The target is a bacterial protein annotated as phosphoribosylglycinamide formyltransferase, and the binder is an antibody Fv.

Target sequence: MPHPVMFDDADPVLARVRTIALGLPEATEKIAHGRPTFRCGKMFAVYGGSRRGQTATVLPTALLLIPDPAERAALEQDTRFFVPAYLGAYGWLALELSADCDWAEVAELLDASFRQVAPARAITRLPE

Starting design: VH: EVTLKESGPALVKPTQTLTLTCTFSGFSLTTILIGVGWIRQPPGKALEWLANIWWNDSKYYNPSLKNRLTISKDTSKNQVVLTMTNMDPVDTATYYCARIDNEDFDVWGQGTMVTVSS VL: DIQMTQSPSSLSASVGDRVTITCLASEDIQHFLAWYQQKPGKAPKLLIYAAIILQSGVPSRFSGSGSGTDYTLTISSLQPEDFATYYCQQHDDSPLTFGGGTKVEIK

Backbone model:
């Protein structure tokens, strides 16, 4: 959708997300729907969104991602995670970020999401 | 209830400028993630997107028509205006305005038929 | 531009039939797809957004599915009011593009 920009390119939280996401094999960024989207062909993360049923309340520093299937039930019960509008219908979860968030956890979540979409050749380049 | 209604001339001569007005009610074009788009449909043919205008006055045009289209809004009158220059018989179509809610054209006007003929 | 190819271009069906309409995108559109219904002389009506989510007020006999480049609209039990032309539309990238339509006619 030709859409207004919904993020600040100078946002230091986004800069950290970019460093992690674009460090993954063959990962690219495309600005779509007014937001940074991170892809390995298919999307595995989006920066910015809204809670399901609350689309008018924009959360510009939320990170949307595909949870590891083994961790899904636990993450759904974790109050820091919420179901995003639109992508929530496809099993995506979202986490609001800040400068003080657990960046090791964010890196693990991005790795797990990447593994859901990436081709085998890219996955073999990841650490175990 | 959300409604939109298109108004403008039914007949336009080649080379003339078409001006269409979308008058809407039941929502405000000042609400975040709300927009209005214009779509046309030639008789018996597929839909073609023309332009969007958003709550923050951001404007987007179909690249194939970019030099011919201008979109504007008057939020105090609940109106969006589309201007299309250098009309040609191939531009004969029904012209629709529709509300954009986030990413989707969720409510459409009834459309107005515009014939371009000598 | 992302091309949207619908098939079939038309079909004939009876009330109660299960109807399936396919939409193929020329590239991965990441579930950013909507389905519209248009009756003769009327404006399009949004049926499904995000490829699978029913718009408010749309009967549950309509469903969407698919991913990547391949998307499907299904009407589980066709009703008399469902005879119309159906359009898919992608909104992943500019310009916004529509399929050519599928006309569903009474048999």
């Amino acid at each position: 959708m030709p859409h207004p920009v919904m993020f600040d390119d100078a946002d230091p939280v986004l800069a950290r997300v970019r460093t992690i996401a674009l460090g993954l094999p063959e990962a690219t960024e495309k600005i779509a729907h007014g937001r940074p989207t991170f892809r390995c062909g298919k999307m595995f993360a989006v920066y910015g969104g809204s809670r399901r049923g609350q689309t008018a309340t924009v959360l510009p520093t939320a990170l949307l991602l595909i949870p590891d299937p083994a961790e899904r039930a636990a993450l759904e019960q974790d109050t820091r995670f919420f179901v995003p509008a639109y992508l929530g219908a496809y099993g995506w979860l979202a986490l609001e970020l800040s400068a003080d968030c657990d960046w090791a956890e964010v890196a693990e979540l991005l790795d797990a999401s990447f593994r859901q979409v990436a081709p085998a050749r890219a996955i073999t380049r990841l650490p175990e | 209830e959300v409604t939109l209604k298109e108004s403008g001339p039914a007949l336009v001569k080649p080379t003339q400028t078409l001006t269409l007005t979308c008058t809407f009610s039941g929502f405000s074009l000042t609400t975040i993630l709300i927009g209005v788009g214009w779509i046309r449909q030639p008789p018996g043919k597929a839909l073609e997107w023309l332009a969007n205008i958003w709550w923050n006055d951001s404007k987007y045009y179909n690249p194939s028509l970019k030099n011919r289209l201008t979109i504007s809004k008057d939020t105090s009158k609940n109106q969006v205006v589309l201007t299309m220059t250098n009309m040609d018989p191939v531009d004969t179509a029904t012209y629709y305005c529709a509300r954009i809610d986030n990413e989707d054209f969720d409510v459409w006007g009834q459309g107005t038929m515009v014939t371009v003929s000598s | 531009d992302i091309q949207m190819t619908q098939s079939p271009s038309s079909l004939s069906a009876s009330v109660g039939d299960r109807v399936t309409i396919t939409c193929l995108a020329s590239e991965d559109i990441q579930h950013f797809l909507a389905w519209y219904q248009q009756k003769p002389g009327k404006a399009p009506k949004l049926l499904i957004y995000a490829a699978i989510i029913l718009q408010s007020g749309v009967p549950s006999r309509f469903s969407g599915s698919g991913s990547g480049t391949d998307y499907t609209l299904t009407i589980s039990s066709l009703q008399p009011e469902d005879f119309a032309t159906y359009y898919c539309q992608q909104h992943d990238d500019s310009p916004l593009t529509f399929g050519g339509g599928t006309k569903v006619e009474i048999k």

The site combines the target's N-terminal tail (Met1 to Met6), a basic patch (Lys30, Arg39, Lys42) with nearby His33 and Met43, and a largely nonpolar stretch from Tyr86 to Tyr90. Binder residues are marked HC (heavy chain) or LC (light chain), and unmarked residues belong to the target. Numbering is sequential along each chain. All structures here are computer models, and every effect on binding is predicted from them rather than measured.

## Variant 1: HC Leu33Tyr

HC Leu33, in CDR-H1, rests against Met6, Thr55 and Val58. With tyrosine there, predicted binding is weaker, and the starting design remains the running best. The ring keeps those neighbours, reaches His3 and hydrogen-bonds to Arg35. These contacts do not explain the loss, though the extra bulk may be hard to accommodate.

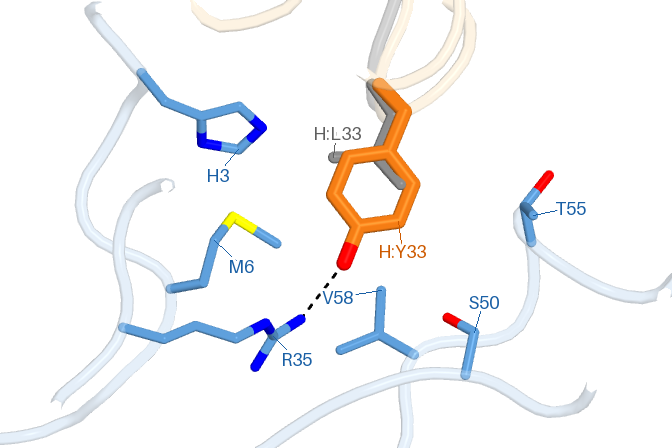
HC Leu33Tyr with the old side chain gray, the new one orange, and target residues including His3, Met6, Arg35 and Val58 blue. In every panel, a dashed line is a polar contact in that particular model; the text follows the consensus of the predictions, so the two can differ.

## Variant 2: LC His91Asn

In CDR-L3, LC His91 contacts Met1 and Tyr86, hydrogen-bonding to both. Asparagine leaves predicted binding about the same and is not kept. It preserves the backbone-to-backbone bond with Met1 and trades the Tyr86 interactions for a backbone hydrogen bond to His33, which may compensate.

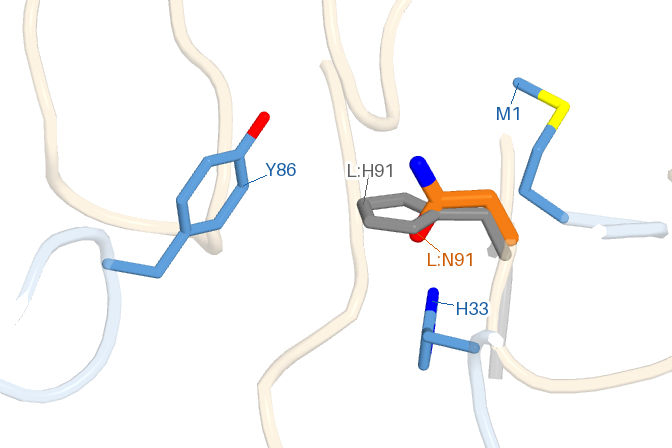
LC His91Asn beside target Met1, His33 and Tyr86.

## Variant 3: HC Tyr60Val

HC Tyr60, in CDR-H2, lies along Pro2, His3 and Pro4 and hydrogen-bonds to the His3 backbone. Valine is expected to have little effect on affinity, so the running best stands. It reaches only Pro2, but HC Asn102 now bonds to His3, possibly making up for the missing ring.

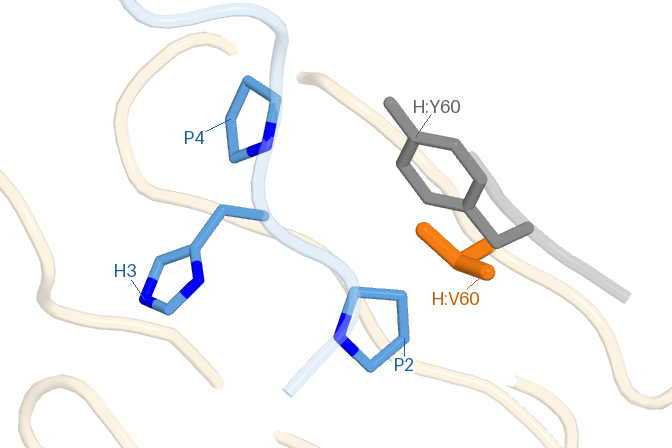
HC Tyr60Val beside target Pro2, His3 and Pro4.

## Variant 4: HC Tyr60Thr/LC Phe32Ile/LC Asp92Glu

HC Tyr60 lines the tail, LC Phe32 in CDR-L1 meets His33, Met43 and Tyr86, and LC Asp92 in CDR-L3 only grazes Met1, Lys30, His33 and Arg39. The modelled interface deteriorates sharply when all three change, and the set is dropped.

LC Glu92 forms salt bridges with Lys30 and Arg39, but HC Thr60 retains only Pro2, LC Ile32 loses Met43, and LC His91 loses its backbone bond to Met1. Looser packing is a plausible cause, although this variant cannot assign it to one change.

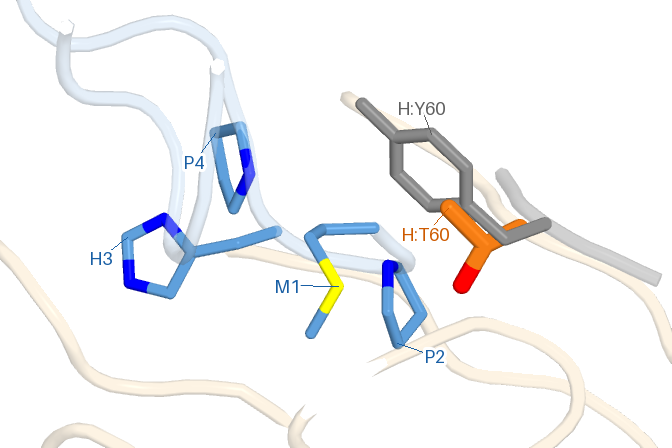
HC Tyr60Thr beside target Met1, Pro2, His3 and Pro4.

## Variant 5: LC Leu96Ile

LC Leu96, in CDR-L3, sits against Met1 and Pro2. Swapping in its isomer makes no clear difference to predicted binding, and leucine stays. Isoleucine touches the same residues, suggesting that this nonpolar contact tolerates a shift in branching.

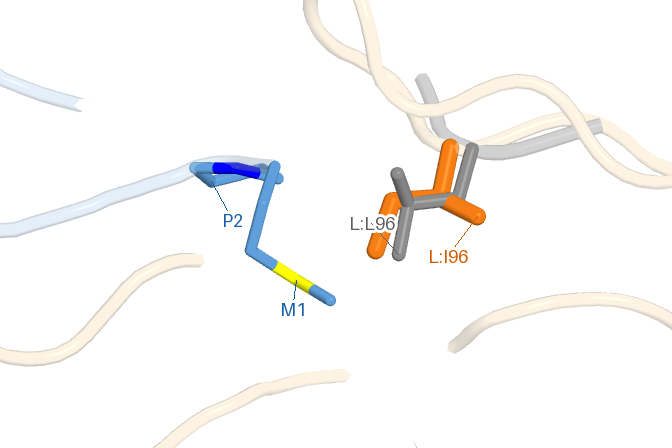
LC Leu96Ile beside target Met1 and Pro2.

## Variant 6: LC Asp92Glu

LC Asp92, with its marginal contacts to Met1, Lys30, His33 and Arg39, now changes alone. Glutamate is predicted to strengthen binding, and this variant becomes the running best. It forms salt bridges with Lys30 and Arg39 and a hydrogen bond to His33. The charge is unchanged, so the gain probably comes from the extra methylene carrying the carboxylate within reach of its partners.

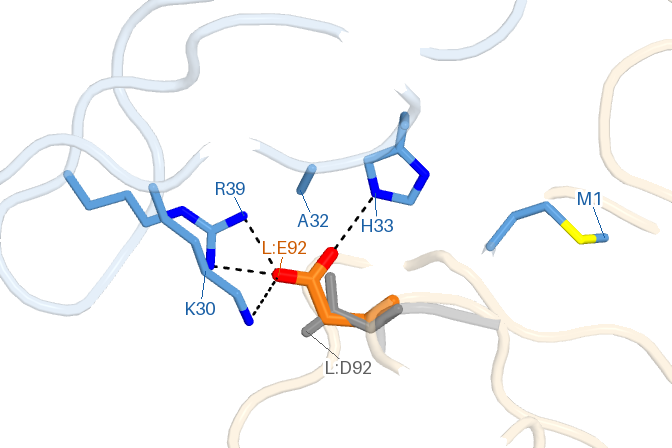
LC Asp92Glu among target Met1, Lys30, His33 and Arg39.

## Variant 7: LC Glu92Leu

Leucine replaces the new LC Glu92, which engages Lys30, Arg39 and His33. Predicted binding is far weaker, so glutamate is retained. Leucine only brushes Met1, Lys30 and Arg39, and the salt bridges disappear. A nonpolar side chain offers these basic residues no partner, which supports charge pairing as the role of this position.

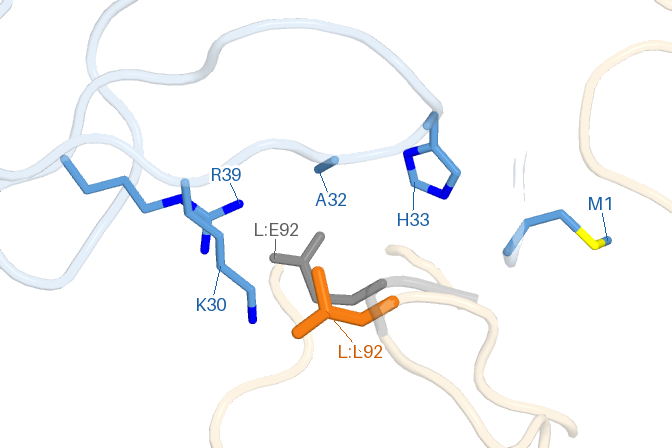
LC Glu92Leu among target Met1, Lys30, His33 and Arg39.

## Variant 8: HC Asn52Val/HC Tyr60Thr/LC His31Phe

In CDR-H2, HC Asn52 skims Met1 and Pro2 while HC Tyr60 covers Pro2 to Pro4. LC His31, in CDR-L1, touches Tyr90. Together the changes leave expected affinity about level and are not adopted.

HC Val52 makes no lasting target contact, HC Thr60 reaches only Pro2, and LC Phe31 stays on Tyr90. New hydrogen bonds from HC Asn102 to His3 and between the LC Glu92 and Met1 backbones may offset the losses.

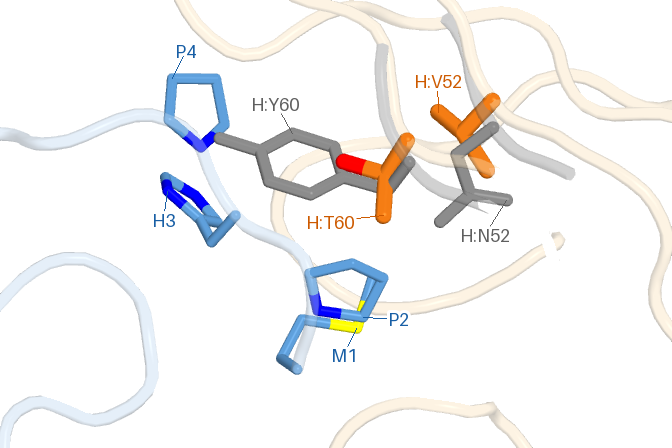
HC Tyr60Thr/HC Asn52Val beside target Met1, Pro2, His3 and Pro4.

## Variant 9: LC Leu96Trp

A much larger side chain replaces LC Leu96 next to Met1 and Pro2. The modelled interface holds roughly steady, and leucine again stays. Tryptophan touches only Pro2, and some heavy-chain contacts with the tail vanish, while HC Asn52 bonds to the Pro2 backbone and HC Tyr60 reaches Met1. The contacts appear to redistribute without net benefit.

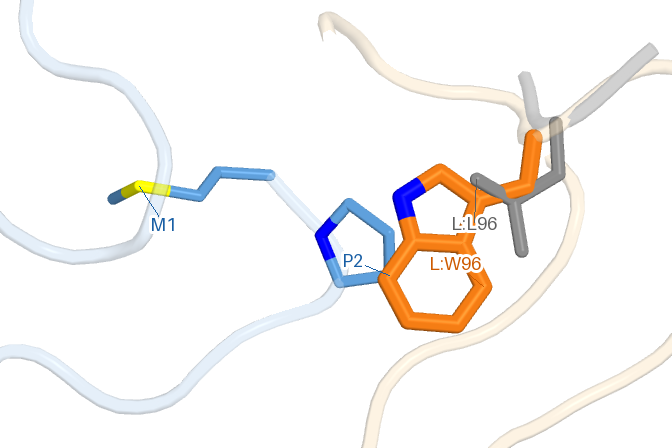
LC Leu96Trp beside target Met1 and Pro2.

## Variant 10: HC Glu103Tyr

HC Glu103, in CDR-H3, contacts Met1, His3 and His33 and hydrogen-bonds to His33. Tyrosine is expected to enhance affinity and joins the running best. Its ring lies against His3, His33 and Tyr86, while LC His91 gains hydrogen bonds to His33 and LC Glu92 loses its own. A neutral residue may suit this ring-lined spot better than a carboxylate, which is costly to shield from water.

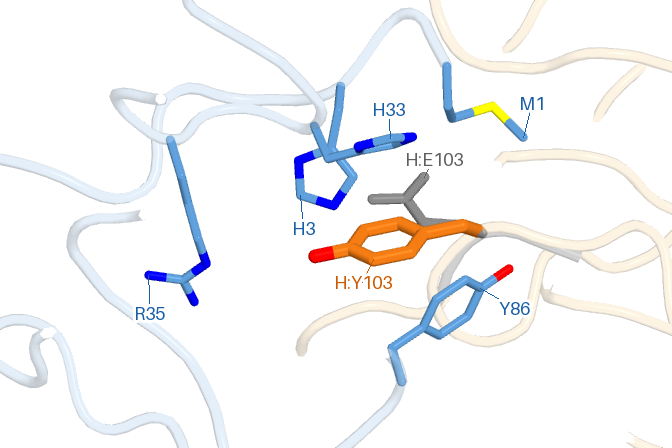
HC Glu103Tyr among target Met1, His3, His33, Arg35 and Tyr86.

## Variant 11: HC Leu33Met/HC Trp54Phe/LC Ile52Asp

HC Leu33 touches Met6 and Val58. HC Trp54, in CDR-H2, spans Met1 to Pro4 and hydrogen-bonds to the Pro2 backbone, and LC Ile52, in CDR-L2, meets Ala89 and Tyr90. The combination is predicted to weaken binding greatly and is discarded.

HC Met33 shifts to His3, HC Phe54 loses Pro2, and LC Asp52 hardly reaches Tyr90. Phenylalanine lacks the indole's hydrogen-bond donor, and aspartate puts charge beside a nonpolar surface. Either could contribute, but none of the changes is isolated.

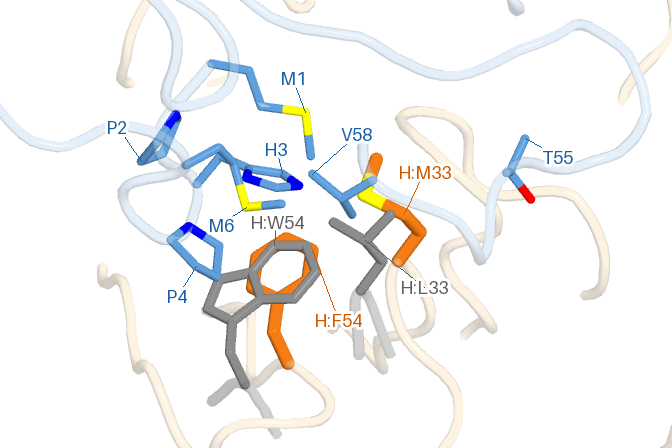
HC Trp54Phe/HC Leu33Met with target Met1 to Pro4, Met6, Thr55 and Val58.

## Variant 12: HC Leu33Gln/LC His31Tyr/LC Ala50Trp

HC Leu33 lies against Met6 and Val58, and LC His31 against Tyr90. LC Ala50, in CDR-L2, touches Tyr86 and bonds through its backbone to Tyr90. The modelled interface improves, and all three changes enter the running best.

HC Gln33 keeps Met6 and LC Tyr31 keeps Tyr90. LC Trp50 preserves the backbone bond while spreading over His33, Tyr86 and Leu87. That broader coverage could help, but the gain can be credited only to the set.

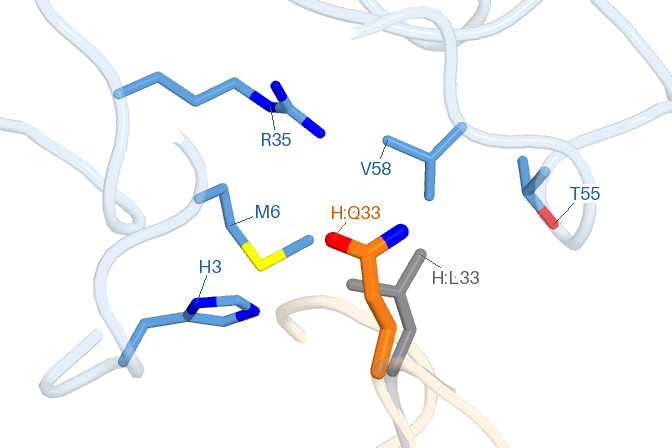
HC Leu33Gln among target His3, Met6, Arg35, Thr55 and Val58.

## Variant 13: LC Phe32Tyr/LC Glu92Asp/LC Leu96Ile

LC Phe32 contacts His33 and Met43, LC Glu92 pairs with Lys30 and Arg39, and LC Leu96 meets Met1 and Pro2. These changes are expected to reduce affinity sharply, and none is kept.

All those contacts survive, and LC Tyr32 adds Ala32, but HC Tyr103 loses His3 and LC Trp50 loses His33. Since LC Leu96Ile is neutral alone in variant 5, suspicion falls on the shorter acid's reach and on the added hydroxyl, which may displace neighbouring rings.

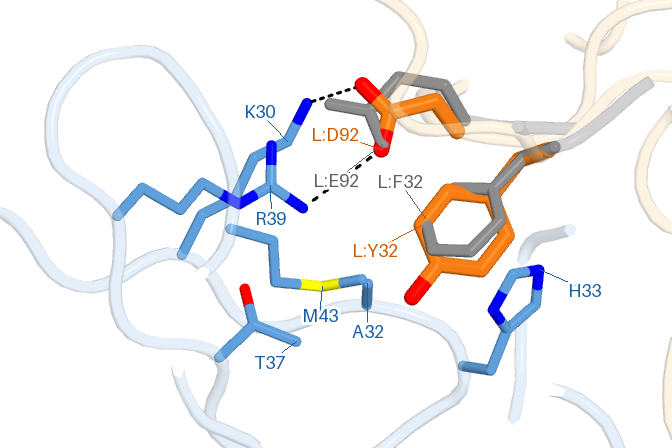
LC Phe32Tyr/LC Glu92Asp among target Lys30, Ala32, His33, Arg39 and Met43.

## Variant 14: LC Asp93Glu

LC Asp93, in CDR-L3, forms a salt bridge with Lys30. Lengthening it leaves predicted binding essentially unchanged, so aspartate stays. Glutamate makes the same bridge, and extra reach presumably adds little where the shorter acid already meets its partner.

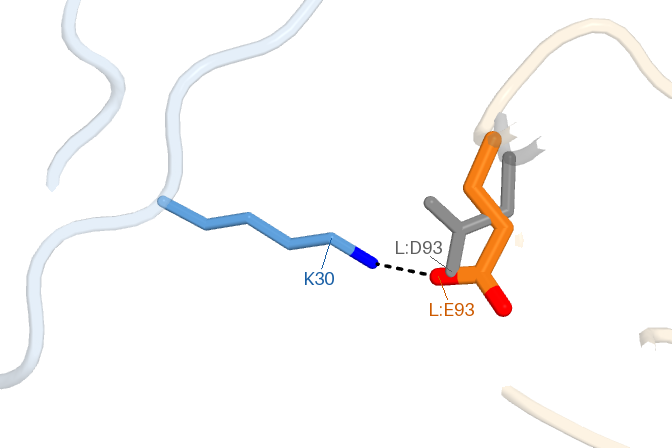
LC Asp93Glu beside target Lys30.

## Variant 15: LC Gln30Trp

LC Gln30, in CDR-L1, nestles against Arg39, Lys42 and Met43 and hydrogen-bonds to the backbones of Gly41 and Met43. With tryptophan, predicted binding is much weaker, and glutamine is retained. The indole still touches Lys42 and Met43, but the backbone bonds go, as does the salt bridge from LC Asp28 to Lys42. This loop seems to need the fit of a slim polar side chain.

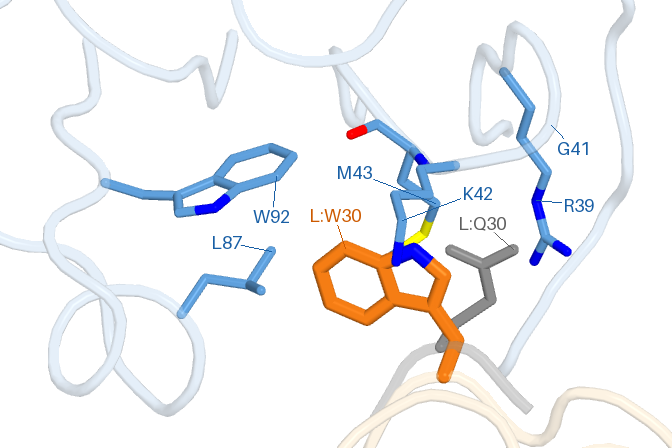
LC Gln30Trp among target Arg39, Gly41, Lys42 and Met43.

## Variant 16: HC Tyr103Pro

Proline replaces HC Tyr103, which contacts His3, His33 and Tyr86. The modelled interface deteriorates, leaving the running best in place. Proline touches only His33, and LC Trp50 loses its contact with that residue. The cost could lie in the reduced coverage or in proline's constraint on the CDR-H3 backbone.

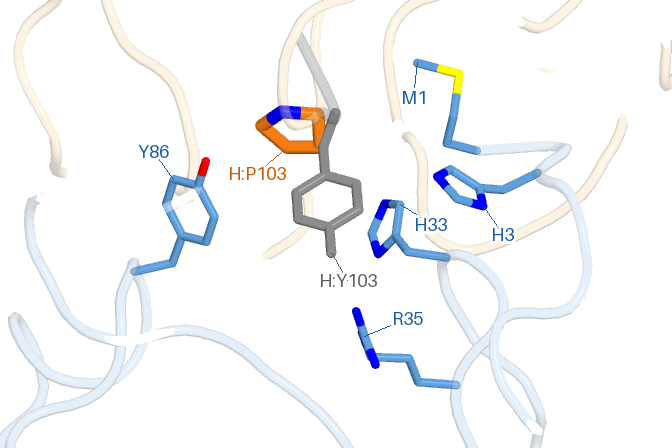
HC Tyr103Pro among target Met1, His3, His33, Arg35 and Tyr86.

## Variant 17: HC Tyr103Asn

Asparagine now takes the place of HC Tyr103 between His3, His33 and Tyr86. Expected affinity is about the same, and tyrosine stays. Asparagine gives up the same contacts as proline, although HC Asn102 gains a hydrogen bond to Tyr86. The ring therefore looks dispensable, and proline's penalty more likely reflects its backbone constraint or the absence of that compensating bond.

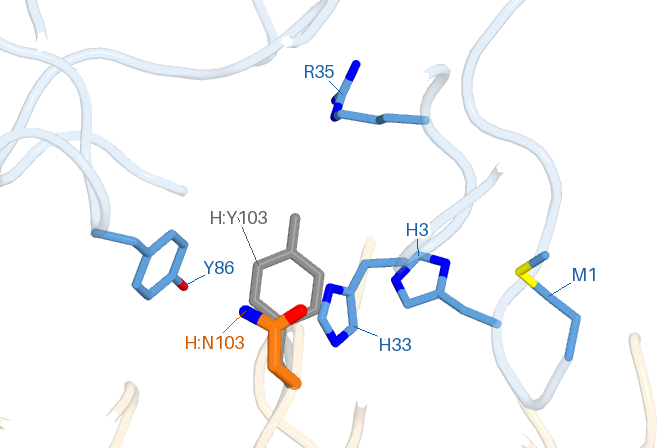
HC Tyr103Asn among target Met1, His3, His33, Arg35 and Tyr86.

## The final design

The best design overall is variant 12, which carries HC Leu33Gln/HC Glu103Tyr/LC His31Tyr/LC Ala50Trp/LC Asp92Glu. Its predicted binding is far stronger than that of the starting design, and its interface is modelled with confidence.

Final sequence: VH: EVTLKESGPALVKPTQTLTLTCTFSGFSLTTIQIGVGWIRQPPGKALEWLANIWWNDSKYYNPSLKNRLTISKDTSKNQVVLTMTNMDPVDTATYYCARIDNYDFDVWGQGTMVTVSS VL: DIQMTQSPSSLSASVGDRVTITCLASEDIQYFLAWYQQKPGKAPKLLIYWAIILQSGVPSRFSGSGSGTDYTLTISSLQPEDFATYYCQQHEDSPLTFGGGTKVEIK

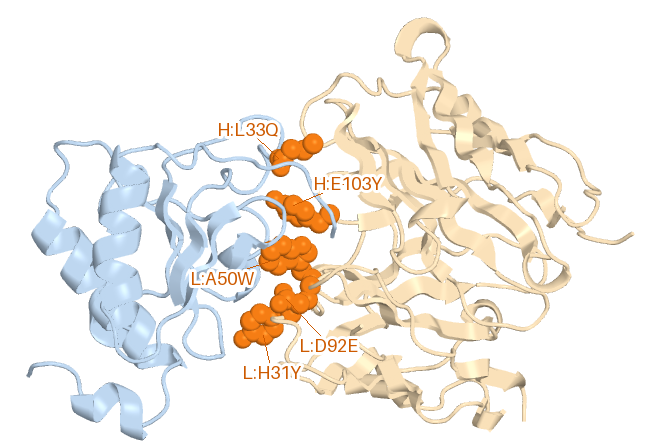
The final complex, with the target pale blue, the binder pale orange and the side chains that differ from the start as orange spheres.

## What this target wants

At the basic patch, the predictions favor acids long enough to reach their partners. The clearest case is LC Glu92 against Lys30 and Arg39, where aspartate does less well and leucine far less. Either acid serves at LC 93. LC Gln30 is worth keeping for its bonds to the Gly41 and Met43 backbones, and a bulky ring there is strongly disfavored.

Around His33 and Tyr86 to Tyr90, the models favor uncharged side chains. HC 103 takes tyrosine or asparagine, while glutamate and proline each fall short of tyrosine. LC Trp50 and LC Tyr31 are supported only as a set with HC Gln33.

The target's tail is held by HC Trp54, HC Trp55, HC Tyr60, LC His91 and LC Leu96. The last three accept some substitutions without predicted gain, whereas tyrosine at HC 33 is best avoided. HC Trp54, LC Phe32 and LC Ile52 change only within combinations that greatly weaken predicted binding, so their individual importance is unproven, and the cautious course is to preserve them.